# Fitting a nanobody to the edge of a PilP strand

How does a binder grip a surface that offers both greasy side chains and bare backbone? Hydrophobic groups need close-fitting cover, while backbone amides need well-aligned hydrogen-bond partners. That is the problem posed by this site on the pilus assembly protein PilP from Rhodobacterales.

Target sequence: MTQMNAGGTTPPNVASKATTRVPMSKNRPMVIGIFGPENDLTALVRLPGGKTTKVQRGERLTGKQVVRIDSEGLVLARGGREERLALP

Starting nanobody: QVQLQESGGGLVQAGGSLRLSCAASGRTSSILFMGWFRQAPGKEREFVATIFRGADFTYYTDSVKGRFTISRDNAKNTVYLQMNSLKPDDTAVYYCAATLKAGVVNDPNNKSRYWGQGTQVTVSS

Here is the predicted structure of the unmutated complex.
């Protein structure tokens, strides 16, 4: 069961993974890994609910468009406003 | 703090198959990705394949896609690289890598990883 709390923080429901743990970001996705050739990068992202997904430029993440992926993270955009998700 | 032991390299004719293994020991709970790089004589070390330890996710360089398959056995802390339809251009020393922190996983210069000593794969024409 997924618990929504005040302020949008998601409980760490992935804590049951065997020997590997990835810290939960509060209300933001966290970039876990970046892959691929420099002009066609893919990002592996941990969502606040604990789900892991991969995205490329032009795809959507949390209702926002991925407009750029580079060696330091990715940039999301919605309504002309950009947000950077950096590697930890 | 993490030790990696590769095995399974050797000499094979073009079109043949090999299976590489890499067993991890030590503080393996910190590993996020395990995978393989290779280095041919006179060339830079290049990424081959990686597998995420926390969920089903794999990634391959284009030149091996469809021919190589990476898999894992988490109970043994071991990853495998099944290499089919081998070509002479696959000749290289293959290095197992364990990546411990988020980062650019296919960058051979990522500082958050451990390396095995390598196993030679030679594909004769």
């Amino acid at each position: 069961m997924t618990q929504m709390n005040a302020g949008g923080t998601t409980p760490p429901n992935v804590a049951s993974k065997a020997t590997t743990r990835v810290p939960m970001s509060k209300n933001r996705p966290m970039v876990i890994g970046i892959f691929g050739p420099e002009n066609d990068l893919t990002a592996l992202v941990r969502l606040p609910g604990g789900k892991t997904t991969k995205v490329q430029r032009g795809e959507r993440l949390t209702g926002k468009q991925v407009v750029r992926i580079d060696s330091e993270g990715l940039v999301l955009a919605r309504g002309g406003r950009e947000e950077r998700l950096a590697l930890p | 703090q993490v030790q990696l032991q590769e095995s399974g390299g050797g000499l094979v004719q073009a079109g043949g198959s090999l299976r590489l293994s890499c067993a991890a020991s030590g503080r393996t709970s910190s590993i996020l990705f395990m995978g393989w790089f290779r280095q041919a004589p006179g060339k830079e070390r290049e990424f081959v394949a990686t597998i995420f330890r926390g969920a089903d996710f794999t990634y391959y360089t284009d030149s091996v896609k469809g021919r190589f398959t990476i898999s894992r056995d988490n109970a043994k802390n071991t990853v495998y690289l099944q290499m089919n339809s081998l070509k002479p251009d696959d000749t290289a020393v293959y290095y197992c890598a364990a990546t411990l922190k988020a980062g650019v996983v296919n960058d051979p210069n990522n500082k958050s990883r451990y390396w095995g000593q390598g196993t030679q794969v030679t594909v004769s024409s």

Numbering runs sequentially along each chain, not by an antibody scheme. All structures and outcomes here are computed, and none is confirmed by experiment.

The nanobody's CDR3 hydrogen-bonds to the backbone of target I34 and G36, while CDR1 and CDR2 aromatics gather around target I32, F35 and L44. Every mutation is in the binder, and each variant is compared with the reference, the best design so far.

## Variant 1

Q: G103 and V105 both form backbone hydrogen bonds with target I34, and V105 also rests on target F35. What do G103V and V105T do to complex formation?

A: It is predicted to be strongly disfavoured, and no reliable pose emerges. A branched side chain at 103 may disturb the backbone pairing, or threonine may suit its greasy neighbour poorly.

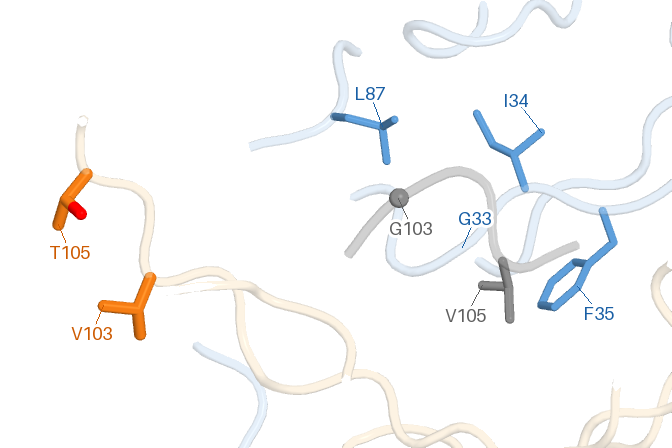
G103V and V105T laid onto the earlier pose near target G33, I34, F35 and L87, with old side chains gray, new ones orange and target residues blue. The close-ups each come from a single predicted structure, whose polar contacts are dashed; a bond that most other predictions lack is treated as absent in the text.

## Variant 2

Q: F33 contacts target I32, F35 and L44, and V104 contacts target I34 and S71. Do F33Y and V104P help or harm binding?

A: They harm predicted binding, and the pose becomes uncertain. Proline removes a backbone NH and restricts the chain, which could upset the pairing on either side.

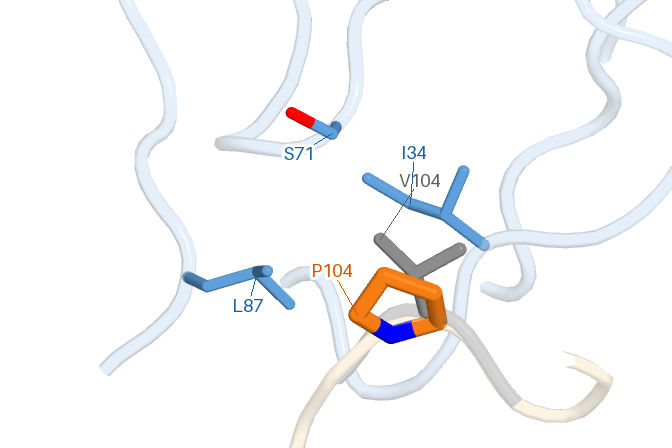
V104P beside target I34, S71 and L87.

## Variant 3

Q: F33 and F57 share target F35 and L44, and F57 also reaches target K54. With F33W and F57Y, is affinity likely to rise or fall?

A: Neither; predicted affinity holds. W33 hydrogen-bonds to the backbone of target I32 and Y57 to that of target T52, but Y57 leaves target F35. The new bonds may only repay lost packing and displaced water.

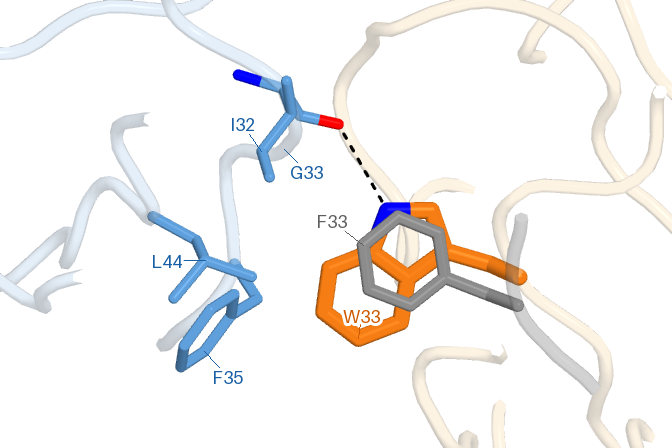
F33W among target I32, G33, F35 and L44.

## Variant 4

Q: S29 has no lasting target contact, and G103 pairs with target I34. How do S29Y and G103E affect complex formation?

A: It is predicted to be essentially unaffected. Y29 stays free, while the E103 backbone bonds to both target I32 and I34. Glycine is evidently not essential here.

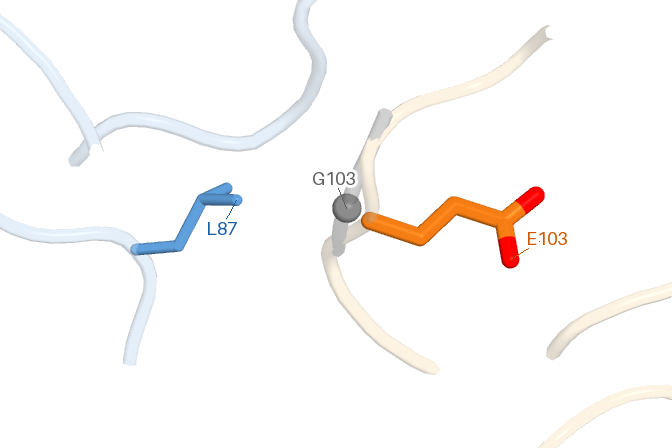
G103E near target L87.

## Variant 5

Q: A102 lies against target I32 and P88, and V104 against target I34 and S71. Do A102K and V104Q help or harm?

A: They harm predicted binding. K102 keeps both partners, while Q104 trades target S71 for a hydrogen bond to the backbone of target G36. Long polar side chains may be costly against this largely nonpolar surface.

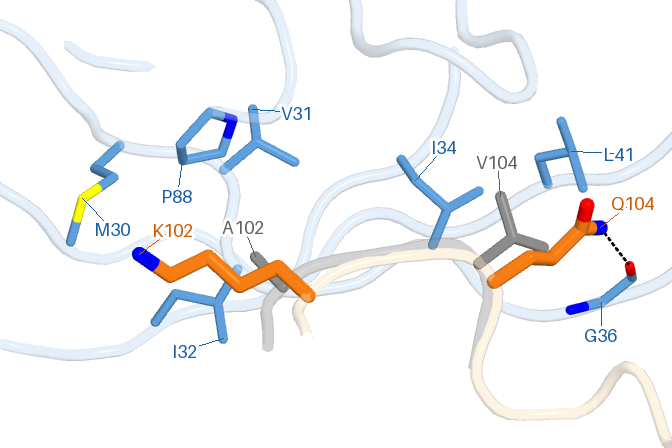
A102K and V104Q near target I32, I34, G36 and P88.

## Variant 6

Q: F33 sits among target I32, F35 and L44, while A55 makes no regular contact. Do F33Y and A55T gain or lose affinity?

A: Predicted affinity stays about level. Y33 only grazes target I32, T55 brushes target T52, and binder F52 picks up target G33. This tolerance of tyrosine points toward V104P as the problem in variant 2.

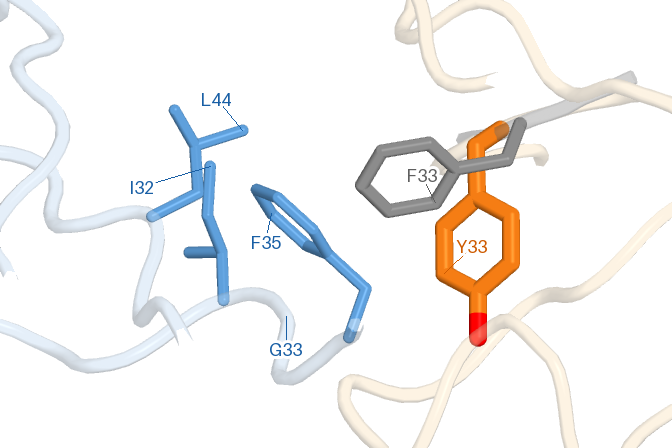
F33Y with target I32, G33, F35 and L44.

## Variant 7

Q: G54 has no consistent partner, and F57 touches target F35, L44 and K54. What follows for the complex from G54A and F57I?

A: Little change is predicted. A54 stays clear, and I57 exchanges target F35 for T52 while keeping its other partners. An aliphatic group seems adequate at 57 in this setting.

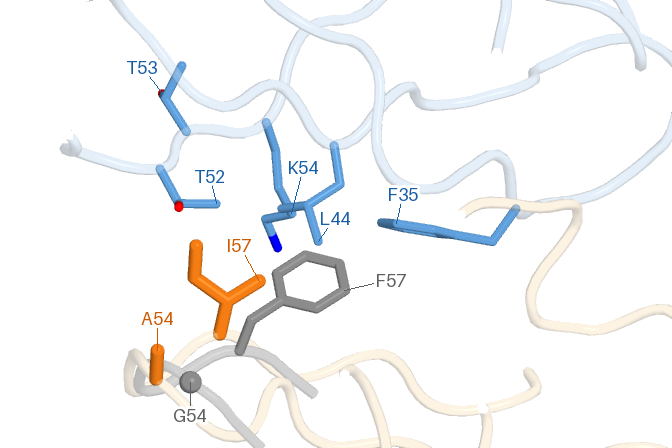
F57I and G54A near target F35, L44, T52 and K54.

## Variant 8

Q: F33 covers target I32, F35 and L44, and V104 meets target I34 and S71. Are F33P and V104L a help or a harm?

A: A harm, by prediction. The binder shifts: P33 loses its hold, L104 contacts target I34, F35 and L41, and binder A102 leaves target P88. Losing the ring or reshaping 104 could each be responsible.

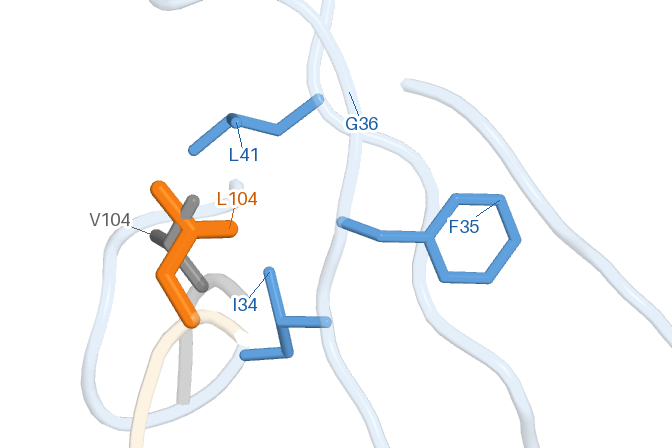
V104L near target I34, F35, G36 and L41, with the old binder laid onto the new pose.

## Variant 9

Q: A102 touches target I32 and P88, and V104 touches target I34 and S71. Which way does affinity move with A102V and V104I?

A: It is expected to fall, and the binder has no dependable placement. Both mutations add only hydrophobic bulk, so space here may be tight.

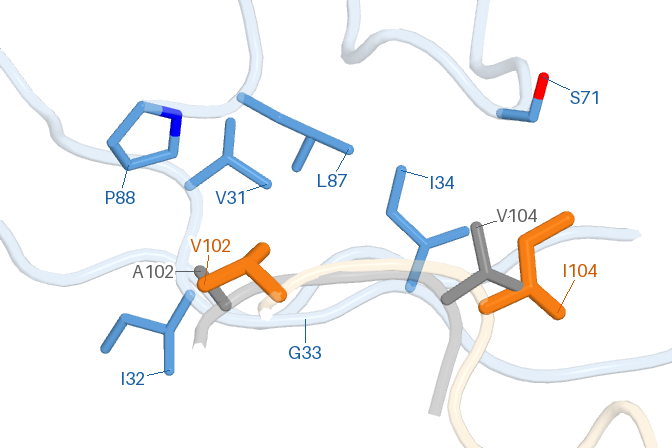
A102V and V104I near target I32, I34, S71 and P88.

## Variant 10

Q: R53 has no persistent contact, and A102 meets target I32 and P88. How does the complex fare with R53D and A102I?

A: Its formation is predicted to be disfavoured, with the pose unresolved. Isoleucine may fit 102 poorly, though the charge reversal could also matter.

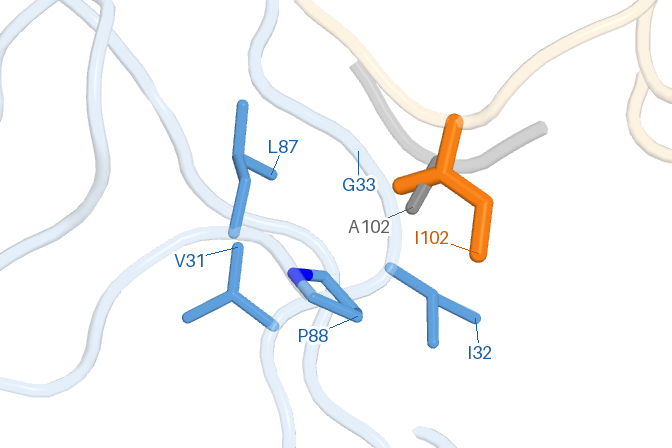
A102I near target V31, I32, L87 and P88.

## Variant 11

Q: Y59 rests on target F35 and G36, and A102 on target I32 and P88. Do Y59F and A102L help or harm?

A: They harm modelled binding and leave no trustworthy pose. The missing hydroxyl at 59 and the longer side chain at 102 are both plausible causes.

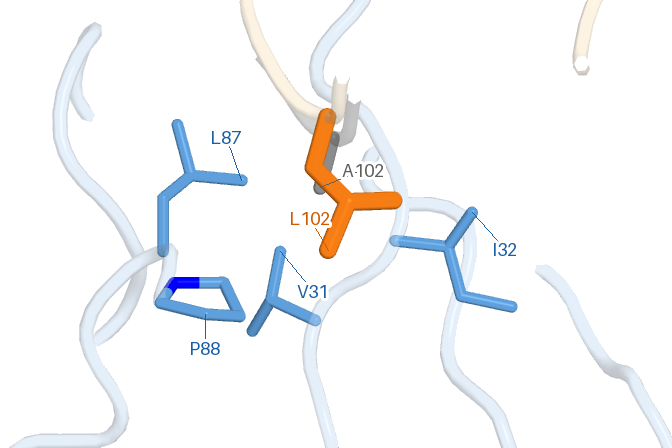
A102L near target V31, I32, L87 and P88.

## Variant 12

Q: I31 makes no stable contact, while V105 pairs with target I34 and touches target F35. Is affinity gained or lost with I31D and V105E?

A: Neither, in the prediction. D31 forms a salt bridge with target R46. E105 keeps the backbone bond, but it and binder F33 both lose target F35. The gain and the losses may cancel.

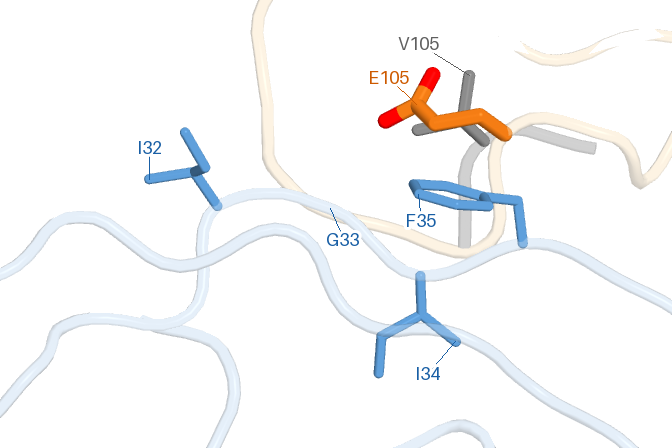
V105E beside target I32, G33, I34 and F35.

## Variant 13

Q: F52 contacts target I32 and L44. N106 touches target F35 and G36 and hydrogen-bonds to the latter's backbone. What do F52L and N106Q do to complex formation?

A: It is predicted to be strongly favoured, and this becomes the reference. L52 keeps both partners and adds target T52, while Q106 retains target F35 and the hydrogen bond. Leucine may nestle better than a flat ring, but these modest contact changes do not explain so large a gain or assign it to either mutation.

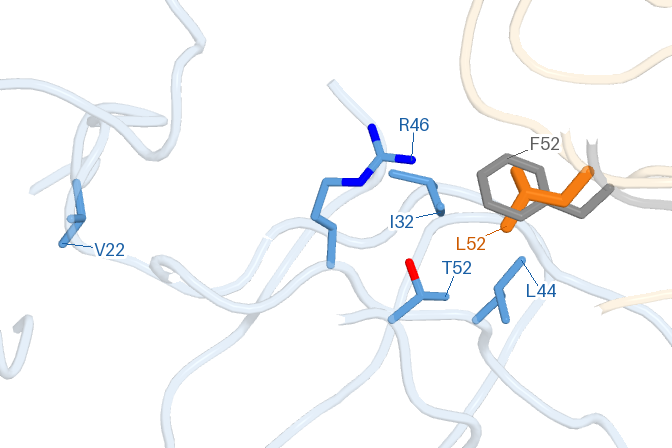
F52L among target I32, L44, R46 and T52.

## Variant 14

Q: In this reference, L32 skims target I32 and A55 skims target T52. Do L32Q and A55T help or harm?

A: They greatly harm predicted binding. The pose moves, Q32 still only skims, T55 disengages, and binder L52 loses target I32. Since A55T is tolerated in variant 6, L32 may support the surrounding loops, though the background differs.

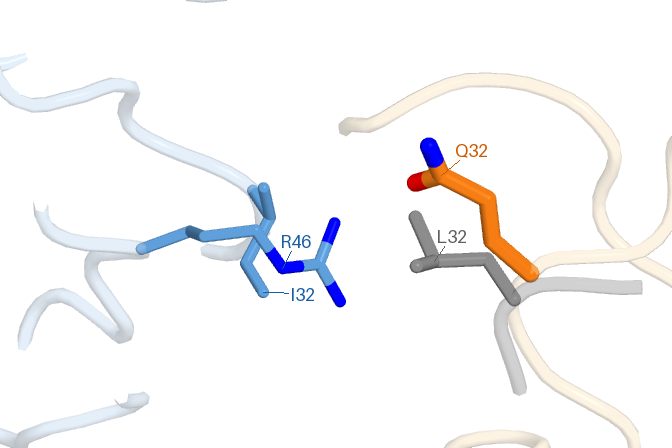
L32Q near target I32 and R46.

## Variant 15

Q: F57 touches target F35, L44 and K54. Y59 touches target F35 and now hydrogen-bonds to the backbone of target G36. Does affinity rise or fall with F57I and Y59W?

A: It is predicted to fall sharply. I57 again swaps target F35 for T52, and W59 contacts target F35 and G36 without the hydrogen bond. Given variant 7, tryptophan is the likelier culprit.

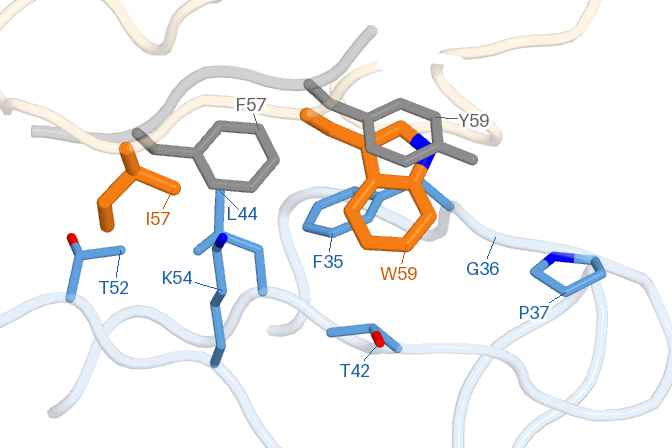
F57I and Y59W near target F35, G36, L44, T52 and K54.

## Variant 16

Q: A102 still meets target I32 and P88, and V104 target I34 and S71. How does complex formation respond to A102Y and V104M?

A: It is predicted to be disfavoured. Y102 adds target M30 and a hydrogen bond to target R46, and M104 keeps its partners, but binder F33 loses target I32. The extra bulk may displace neighbouring packing.

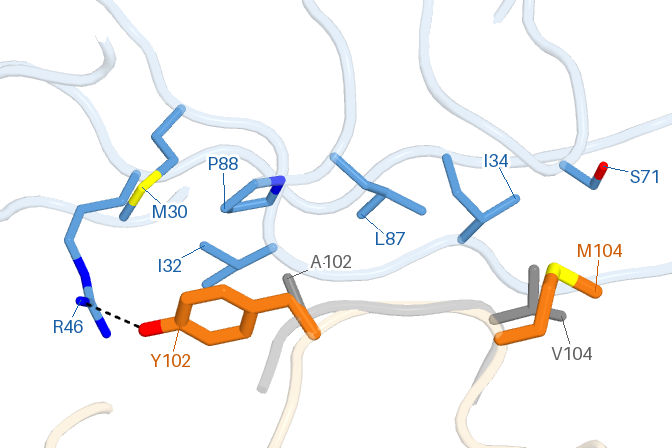
A102Y and V104M near target M30, I32, I34, R46, S71 and P88.

## Variant 17

Q: A102 contacts target I32 and P88, while V105 pairs with target I34 beside target F35. Do A102P and V105I help or harm?

A: They help predicted binding, and both enter the reference. P102 holds the same partners, and I105 adds target G33 while preserving its earlier contacts. Compact proline may stiffen the loop, and isoleucine may fill the space over the target's glycine.

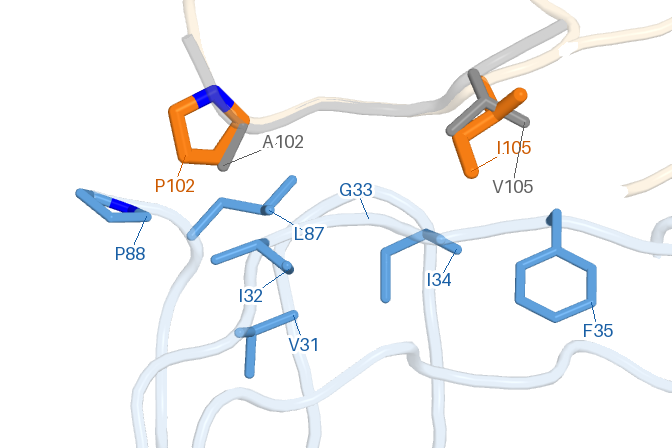
A102P and V105I near target I32, G33, I34, F35 and P88.

## Variant 18

Q: G54 has no regular contact, while Q106 touches target F35 and bonds to the backbone of target G36. Do G54N and Q106D gain or lose affinity?

A: A gain is predicted, and both are carried forward. N54 stays free and D106 keeps glutamine's contacts. Binder F33 regains target F35, while binder Y59 loses its hydrogen bond. Aspartate may be a better acceptor for a backbone NH, but the contacts leave the cause open.

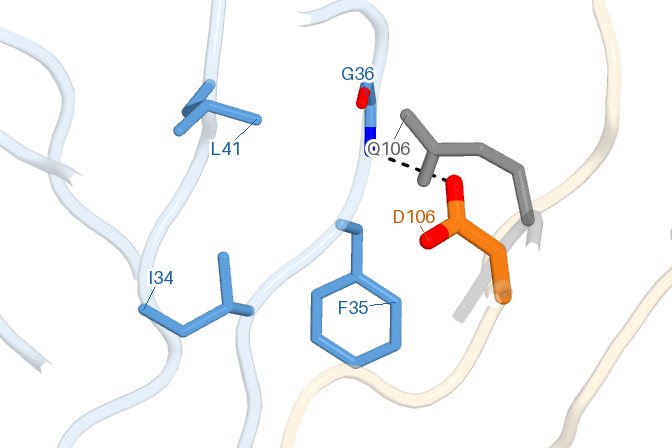
Q106D near target I34, F35, G36 and L41.

## Variant 19

Q: Y59 touches target F35, while I105 covers target G33 and F35 and pairs with target I34. What do Y59I and I105Y mean for the complex?

A: Its formation is predicted to be strongly disfavoured. Both new residues keep those contacts, yet binder F33 and F57 lose target F35. The larger ring at 105 may crowd the cluster, or isoleucine at 59 may support it poorly.

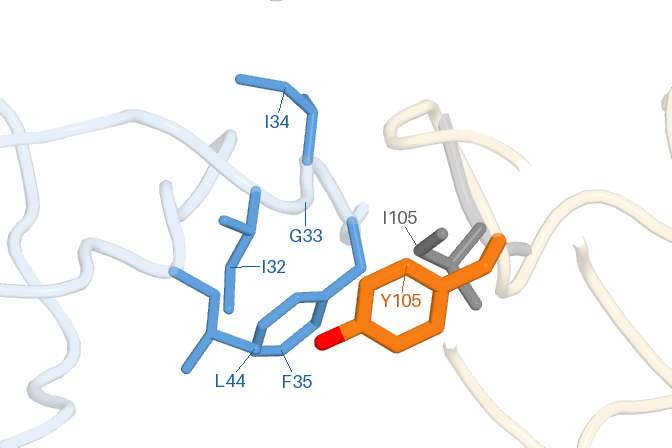
I105Y near target I32, G33, I34, F35 and L44.

## What this target asks of a binder

The best design is variant 18, carrying F52L, G54N, A102P, V105I and N106D. Its interface is confidently modelled, and its predicted binding is far better than the starting nanobody's.

Final sequence: QVQLQESGGGLVQAGGSLRLSCAASGRTSSILFMGWFRQAPGKEREFVATILRNADFTYYTDSVKGRFTISRDNAKNTVYLQMNSLKPDDTAVYYCAATLKPGVIDDPNNKSRYWGQGTQVTVSS

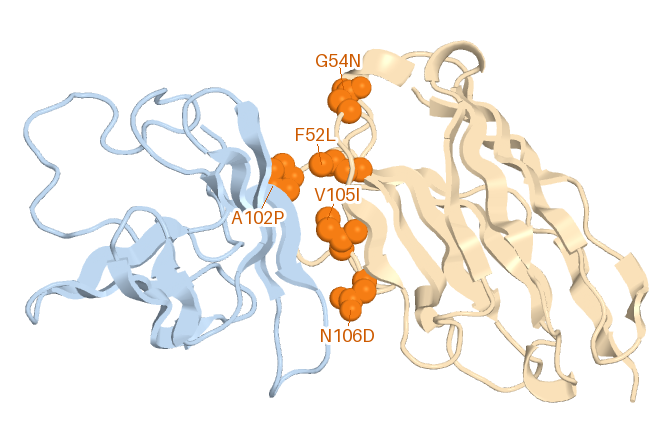
The final complex, with the target pale blue, the binder pale orange and side chains that differ from the start as orange spheres.

The predictions favour preserving the backbone bonds from binder 103 and 105 to target I34, with a hydrogen-bond acceptor at 106 for target G36. Around them, they favour compact hydrophobes: proline at 102, valine at 104 and isoleucine at 105.

They also favour close cover of target I32, F35 and L44, with leucine at binder 52, an aromatic at 33, a hydrophobic group at 57, and T50 and Y59 beside target F35. Binder L32 appears worth keeping despite its slight contact.

Every variant that replaces V104 or Y59 is predicted to bind worse, as is every one with a side chain larger than proline at 102. Because the mutations come in pairs, these are patterns rather than isolated effects. Added bulk and extra polar bonds bring no reliable benefit; the predictions favour a snug fit around an undisturbed backbone pairing.